# Nanobody substitutions against a bacterial DUF433 domain-containing protein

The target is a DUF433 domain-containing protein from bacteria.

Target sequence: MTQELLKRITIDPDICHGKPTIRGLRYPVDNMLELMASGMTMEELLADYPDLEKEDFLACINYAAKLTQIKSIYRLAS

Starting nanobody, numbered sequentially along the chain: QVQLQESGGGLVQPGGSLRLSCAASGFNFEIFRMSWVRQAPGEGREWVSSIRGLEGRIYYADSVKGRFTIARDNVKNTLYLLMDSLKSDDTAVYYCARLFSSSYSRLNSWGQGTQVTVSS

Here is the predicted structure of the unmutated complex.
């Protein structure tokens, strides 16, 4: 799940100034996370972005969660 | 906090044109769907037009297709409605709205509205 989902996250200097994006599309991960945090449901997101699928939004969440996990790992290793 | 402020309304003759503007602040304007909704005296709210964030896909109510044009300027954080060939039926208060739902049933925030009056 997590490793396969993370493959959906792309970093390309020619797309959105090198920000993490979804599958090489012009959808920055931080913008998708902001839409989710604003209170949009999965159904509303999929209706507004028909070229995306549920796993794309889950990939954004897993990417963010992995970043917070790295912080937690540092604290445990010390 | 989300702030929306409409302007550009006025009195026009049938067949006339107006351009409405909505200044947006307090949120990342470019990623949200923005809509125009109108309310005539004694009537409920009527959805007019929407423009999605990012890719900018545009939708119109059948009653305004071919006469109204919605646009957004993500640099100026401004939503526009160009109204041509205005009719008396277009008389209403026009509101700018940020919507969560494509069904237009969930609203996030509204502006104060701008009055459009079409009369001979």
């Amino acid at each position: 799940m997590t490793q396969e989902l993370l493959k959906r996250i792309t970093i390309d200097p020619d797309i959105c100034h090198g920000k993490p994006t979804i599958r090489g599309l012009r959808y920055p991960v931080d913008n998708m996370l902001e839409l989710m945090a604003s209170g949009m449901t999965m159904e509303e997101l999929l209706a507004d972005y028909p070229d995306l699928e549920k796993e794309d939004f889950l990939a954004c969440i897993n990417y963010a969660a992995k970043l917070t996990q790295i912080k937690s790992i540092y604290r445990l290793a010390s | 906090q989300v702030q929306l402020q409409e302007s550009g309304g006025g009195l026009v003759q049938p067949g006339g044109s107006l351009r409405l503007s909505c200044a947006a602040s307090g949120f990342n304007f470019e990623i949200f769907r923005m809509s125009w909704v109108r309310q005539a005296p004694g009537e409920g709210r009527e959805w007019v037009s929407s423009i999605r964030g990012l890719e900018g896909r545009i939708y119109y109510a059948d009653s305004v297709k071919g006469r109204f044009t919605i646009a957004r300027d993500n640099v100026k954080n401004t939503l526009y409605l160009l109204m041509d060939s205005l009719k008396s039926d277009d008389t209403a208060v026009y509101y700018c709205a940020r919507l969560f739902s494509s069904s237009y049933s969930r609203l996030n925030s509204w502006g104060q509205g701008t009055q459009v009056t079409v009369s001979s």

All structures and binding outcomes here come from prediction, and none has been measured.

## Asn28 to Arg

For the binder carrying Asn28 to Arg in CDR1, predicted association is on par with the starting design. Asn28 hydrogen-bonds to target Glu34. Arginine forms salt bridges with target Asp30 and Glu34 and a hydrogen bond to Asn31, but lies near the target's positive Lys19, which may offset these gains. Asn28 stays.

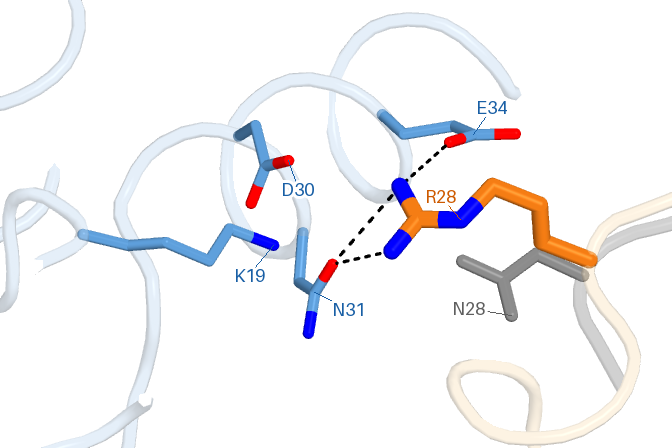
Asn28 to Arg, with the old side chain gray, the new one orange, and target Lys19, Asp30, Asn31 and Glu34 blue. These views use one predicted model apiece and draw its polar contacts as dashes; some don't hold up in repeat predictions, and the text doesn't count them.

## Asn28 to Asp

Given Asn28 to Asp, predicted binding drops. The candidate cannot be placed reliably on the target, so its contacts are unknown. Repulsion is a plausible cause, since a negative charge replaces the neutral amide that bonds to target Glu34. The substitution is set aside.

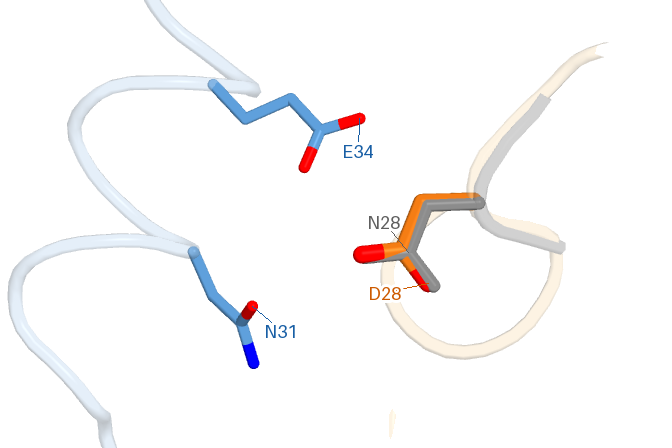
Asn28 to Asp, overlaid on the earlier pose, with target Asn31 and Glu34.

## Ile31 to Leu

When introduced into CDR1, Ile31 to Leu has little effect on predicted binding. Both side chains rest against target Asn31, Glu34 and Leu35, although the candidate lacks the backbone hydrogen bond to target Tyr49. This helical surface appears to accept either aliphatic shape. Ile31 is retained.

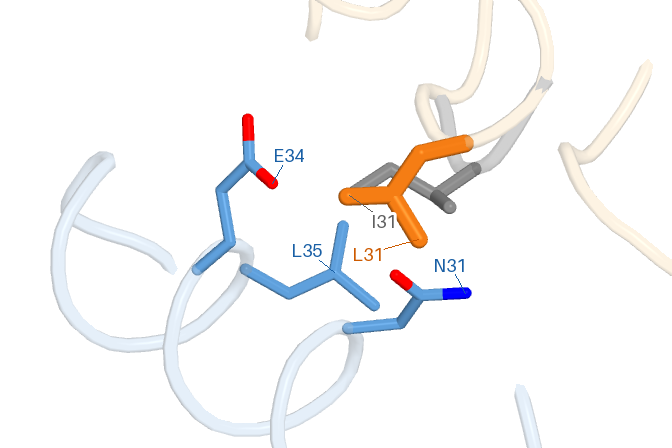
Ile31 to Leu, with target Asn31, Glu34 and Leu35.

## Arg33 to His

With Arg33 to His in CDR1, modelled association is strongly disfavored relative to the best design so far. Arg33 forms a salt bridge with target Asp48, whereas the candidate has no dependable binding geometry. Histidine, shorter and mostly uncharged, probably cannot replace that pairing. Arg33 stays.

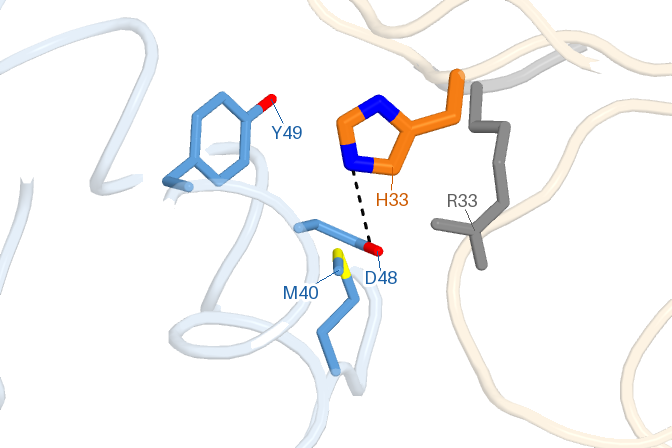
Arg33 to His, with target Met40, Asp48 and Tyr49.

## Ser102 to Trp

Given Ser102 to Trp in CDR3, computed binding falls. Serine has no persistent target contact and the candidate's placement is uncertain, so contacts do not explain the loss. The large indole may be hard to accommodate. Ser102 is kept.

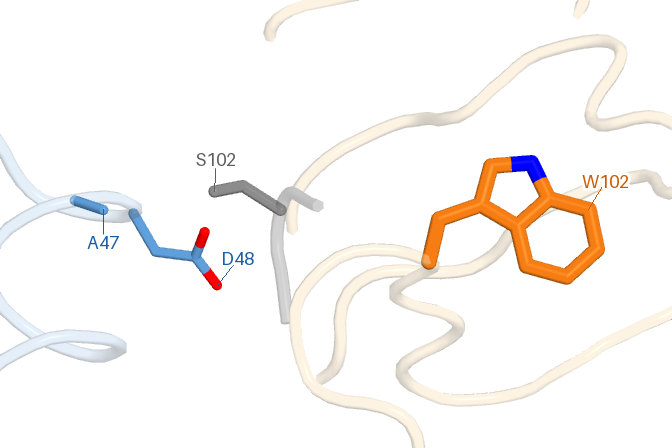
Ser102 to Trp, overlaid on the earlier pose, with target Ala47 and Asp48.

## Glu30 to Tyr

Introducing Glu30 to Tyr into CDR1 improves predicted binding. Glutamate makes no lasting contact, and tyrosine only grazes target Asn31. Elsewhere, binder Ser101 and Leu107 gain contact with target Glu44 and Gly39, respectively, while binder Arg52 loses its hydrogen bond to the target's Ala47 backbone. The benefit may come from this CDR3 packing or from removing a negative charge near an acidic surface. This candidate becomes the best design so far.

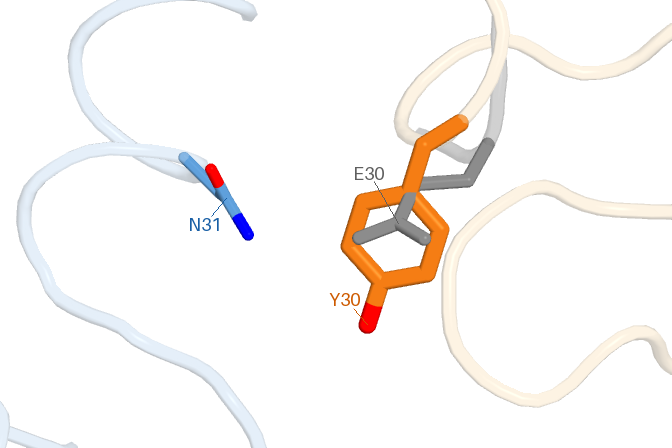
Glu30 to Tyr, with target Asn31.

## Phe32 to Leu

For the binder carrying Phe32 to Leu in CDR1, predicted association is disfavored relative to the best design so far. The phenyl ring lies against target Leu35 and Ser38, which leucine scarcely reaches. Binder Phe100 also loses contact with target Ser38, and binder Ser101 with target Glu44. The smaller side chain seems to underfill the site, and Phe32 stays.

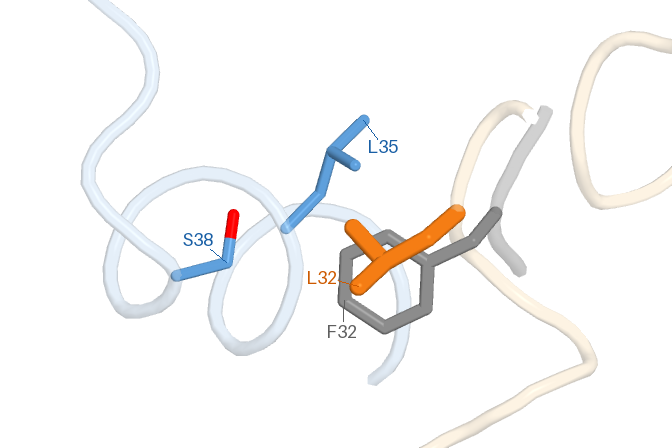
Phe32 to Leu, with target Leu35 and Ser38.

## Phe100 to Gln

Given Phe100 to Gln in CDR3, modelled binding drops. Phenylalanine covers target Ser38, Gly39 and Met40, where a helix gives way to a loop. Glutamine only brushes Met40, and a new contact between binder Leu107 and target Ser38 apparently cannot make up for the lost nonpolar surface. Phe100 is retained.

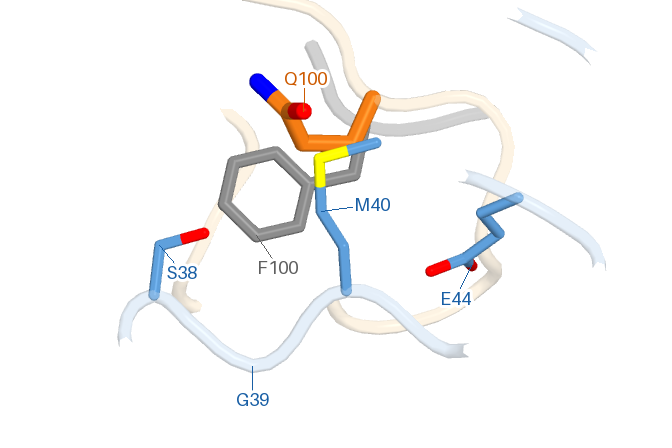
Phe100 to Gln, with target Ser38, Gly39, Met40 and Glu44.

## Leu107 to Asn

When introduced into CDR3, Leu107 to Asn improves computed binding. Leucine sits against target Gly39, while asparagine touches it only lightly, so the contacts do not account for the gain. A polar residue may simply suit this position better. Asn107 is carried forward with Tyr30.

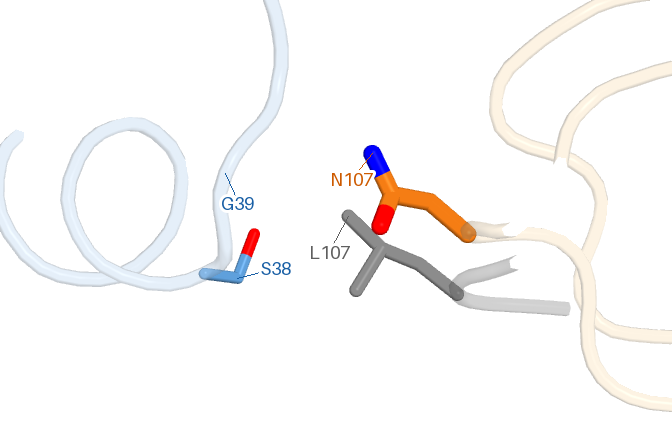
Leu107 to Asn, with target Ser38 and Gly39.

## Phe100 to Pro

With Phe100 to Pro, predicted association is far less favorable than for the best design so far. Proline keeps none of the ring's contacts with target Ser38, Gly39 and Met40, although binder Leu99 now meets Met40. Lost packing is the likely cause, perhaps compounded by proline's constraint on the CDR3 backbone. The substitution is not kept.

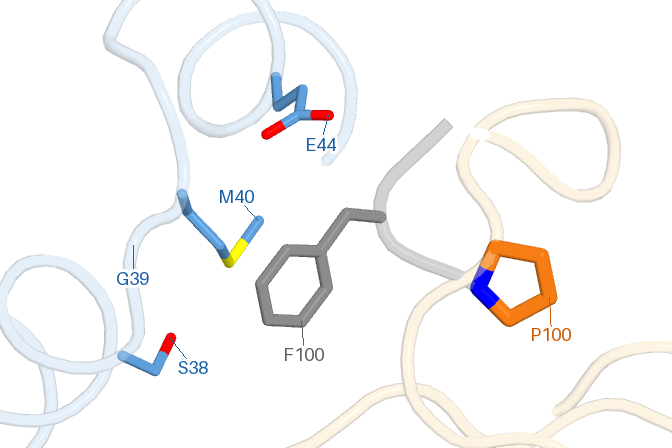
Phe100 to Pro, with target Ser38, Gly39, Met40 and Glu44.

## Asn28 to Tyr

Given Asn28 to Tyr, predicted binding declines. Asparagine lies against target Glu34 and hydrogen-bonds to it. Tyrosine instead contacts target Pro28, with the binder in a different pose, which suggests that the original arrangement does not readily fit a bulky ring here. Asn28 stays.

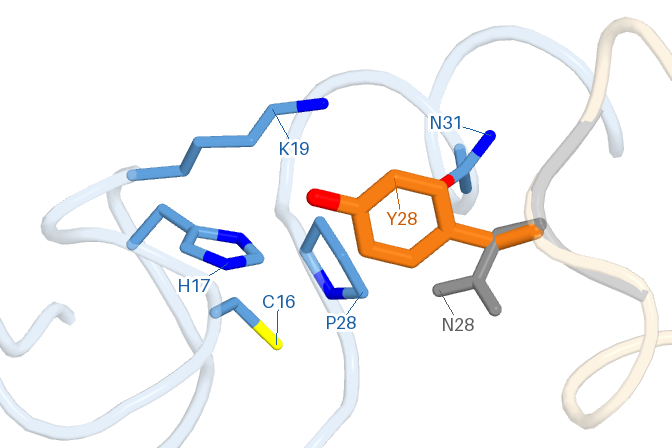
Asn28 to Tyr, with the earlier binder overlaid on the new pose, beside target Cys16, His17, Lys19, Pro28 and Asn31.

## Phe100 to Gln in the Asn107 background

Introduced into the binder that now carries Asn107, Phe100 to Gln severely impairs modelled binding. Glutamine hydrogen-bonds to target Ser38 but gives up the packing across Ser38, Gly39 and Met40. A polar bond seems a poor exchange for the ring's broad coverage, and Phe100 is again retained.

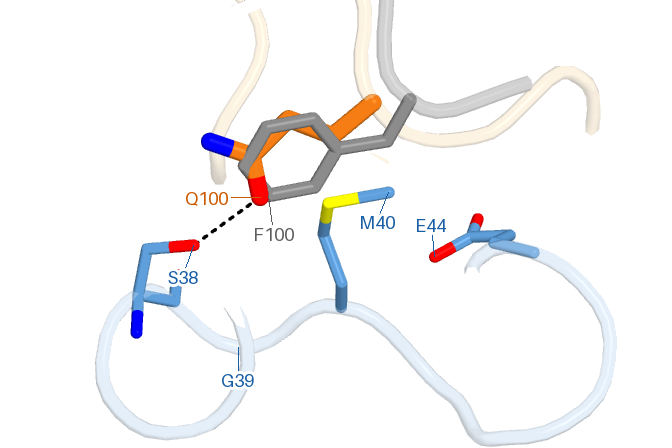
Phe100 to Gln, beside target Ser38, Gly39, Met40 and Glu44.

## Arg52 to Val

For the binder carrying Arg52 to Val in CDR2, predicted association is favored over the best design so far. Arginine hydrogen-bonds to target Tyr27 and the Asp48 backbone and leans on Tyr49, whereas valine simply rests against Asp48. Binder Asn28 and Ile31 gain backbone hydrogen bonds to target Glu34 and Tyr49, respectively, and binder Phe32 reaches target Met40. The compact side chain may let CDR1 seat more closely. Val52 is carried forward.

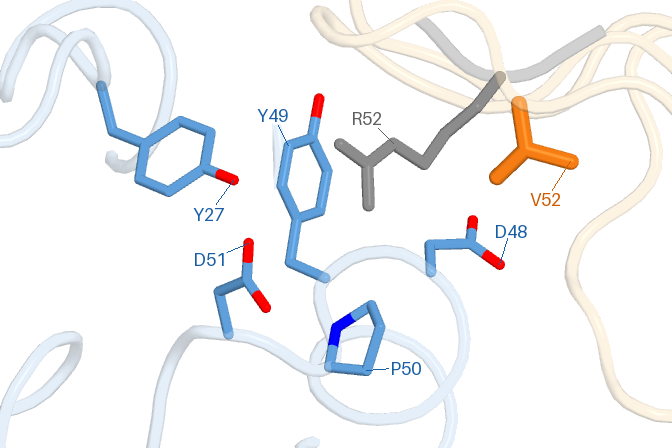
Arg52 to Val, with target Tyr27, Asp48, Tyr49, Pro50 and Asp51.

## Ser102 to Lys

Given Ser102 to Lys, computed binding stays about level. Serine now skims target Glu44, and lysine makes fuller contact with it but forms no salt bridge. A flexible chain may fit more easily here than tryptophan's rigid ring. Ser102 stays.

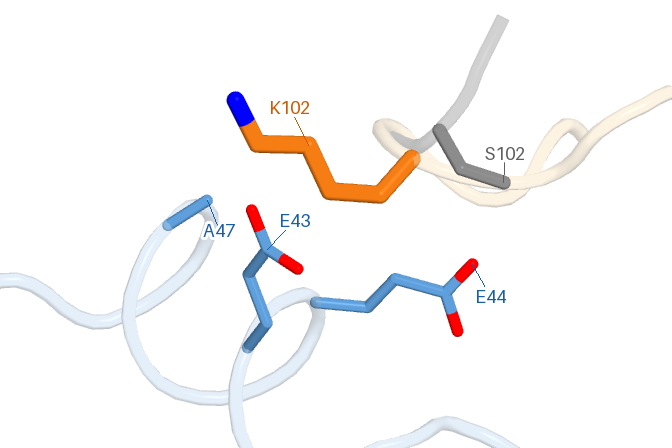
Ser102 to Lys, with target Glu43, Glu44 and Ala47.

## Asn28 to Ser

Introducing Asn28 to Ser leaves predicted binding essentially unchanged. Serine preserves the backbone and side-chain hydrogen bonds to target Glu34. It loses asparagine's packing against that residue, but binder Phe32 gains contact there. A small, neutral hydrogen-bond donor appears sufficient. Asn28 is retained.

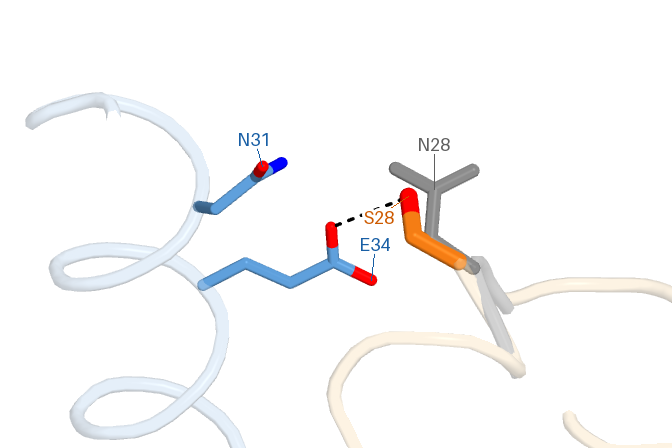
Asn28 to Ser, with target Asn31 and Glu34.

## Arg33 to Asn

With Arg33 to Asn, modelled association is strongly disfavored relative to the best design so far. Arginine lies along target Asp48 and forms a salt bridge with it, while asparagine offers only a hydrogen bond. Together with the histidine result, this suggests a need for positive charge and reach. Arg33 stays.

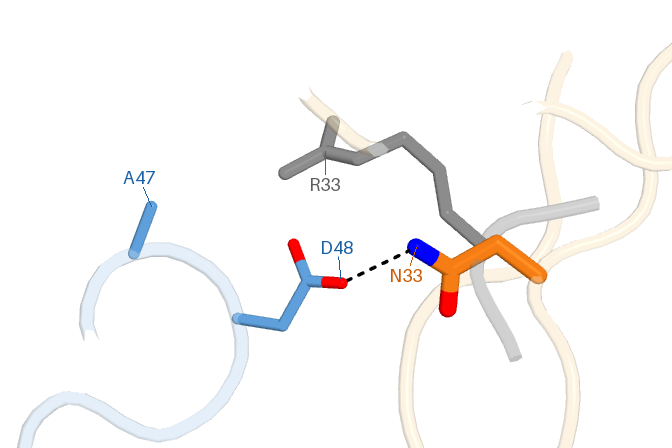
Arg33 to Asn, with target Ala47 and Asp48.

## Glu55 to Gly

Given Glu55 to Gly in CDR2, predicted binding drops. Glutamate contacts and hydrogen-bonds to target Tyr27, despite lying near the target's negative Asp51. Glycine holds no contact, and the binder shifts: its Asn28 leaves target Glu34 for Asn31, and its Tyr30 meets target Arg26. Anchoring at Tyr27 seems to outweigh any repulsion, though glycine's flexibility may also matter. Glu55 is kept.

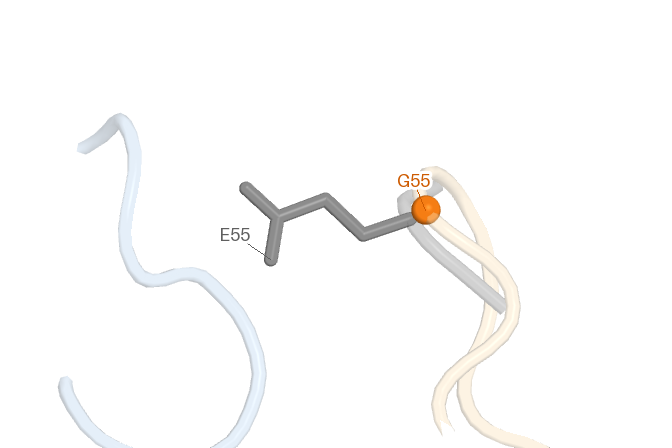
Glu55 to Gly, with the earlier binder overlaid on the new pose and no target residue near enough to draw.

## Gly53 to Phe

When introduced into CDR2, Gly53 to Phe greatly impairs computed binding. Glycine makes only glancing contact with target Tyr49, while phenylalanine presses against target Tyr27, Met32 and Tyr49. However, binder Asn28 loses its backbone hydrogen bond to target Glu34, and binder Phe32 and Arg33 lose packing with target Met40 and Asp48, respectively. The added ring may wedge CDR1 away from the target. Gly53 stays.

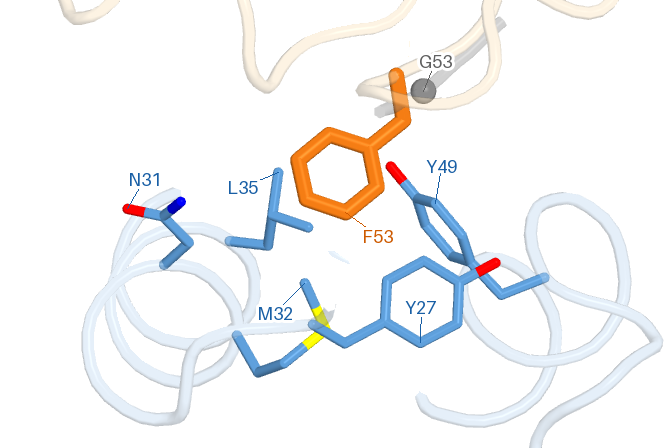
Gly53 to Phe, with target Tyr27, Asn31, Met32, Leu35 and Tyr49.

## Phe32 to Val

For the binder carrying Phe32 to Val, predicted association is far weaker than for the best design so far. Phenylalanine spans target Leu35, Ser38 and Met40, whereas valine merely grazes target Tyr49. The pose shifts, and binder Asn28 trades target Glu34 for Asn31. As with leucine, the side chain is probably too small to replace the ring. The substitution is set aside.

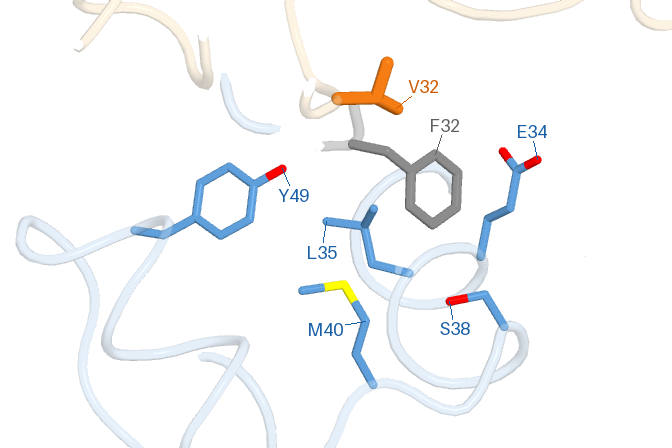
Phe32 to Val, with target Glu34, Leu35, Ser38, Met40 and Tyr49.

## The design with Glu30 to Tyr, Arg52 to Val and Leu107 to Asn

The best design overall combines these three substitutions. It is predicted to bind far better than the starting nanobody, and its interface is modelled with confidence.

Final sequence: QVQLQESGGGLVQPGGSLRLSCAASGFNFYIFRMSWVRQAPGEGREWVSSIVGLEGRIYYADSVKGRFTIARDNVKNTLYLLMDSLKSDDTAVYYCARLFSSSYSRNNSWGQGTQVTVSS

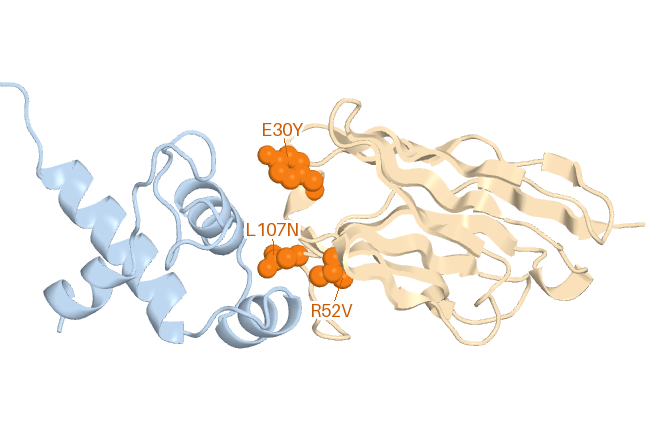
The final complex, with the target pale blue, the binder pale orange, and side chains that differ from the start as orange spheres.

The predictions favor a binder that pairs aromatic packing with a well-placed positive charge. Binder Phe32 and Phe100 cover the target surface around Leu35, Ser38 and Met40, and binder Arg33 forms a salt bridge with target Asp48. Every replacement tried at these positions lowers predicted binding, even when it supplies a hydrogen bond.

Around this core, binder position 31 accepts isoleucine or leucine against the target helix. Position 28 accepts asparagine, serine or arginine facing target Glu34, and binder Glu55 is favored over glycine beside target Tyr27. Binder Leu54 contacts target Tyr27 and Tyr49, and binder Arg57 contacts target Asp48 and Pro50, but alternatives to them are untested.

The predictions also favor a compact valine at binder position 52, tyrosine at 30 and asparagine at 107, although none makes extensive contact itself. They disfavor a negative charge at 28 and bulky rings at 28, 53 or 102. Added contacts are best judged by whether the rest of the interface, especially CDR1, stays in place.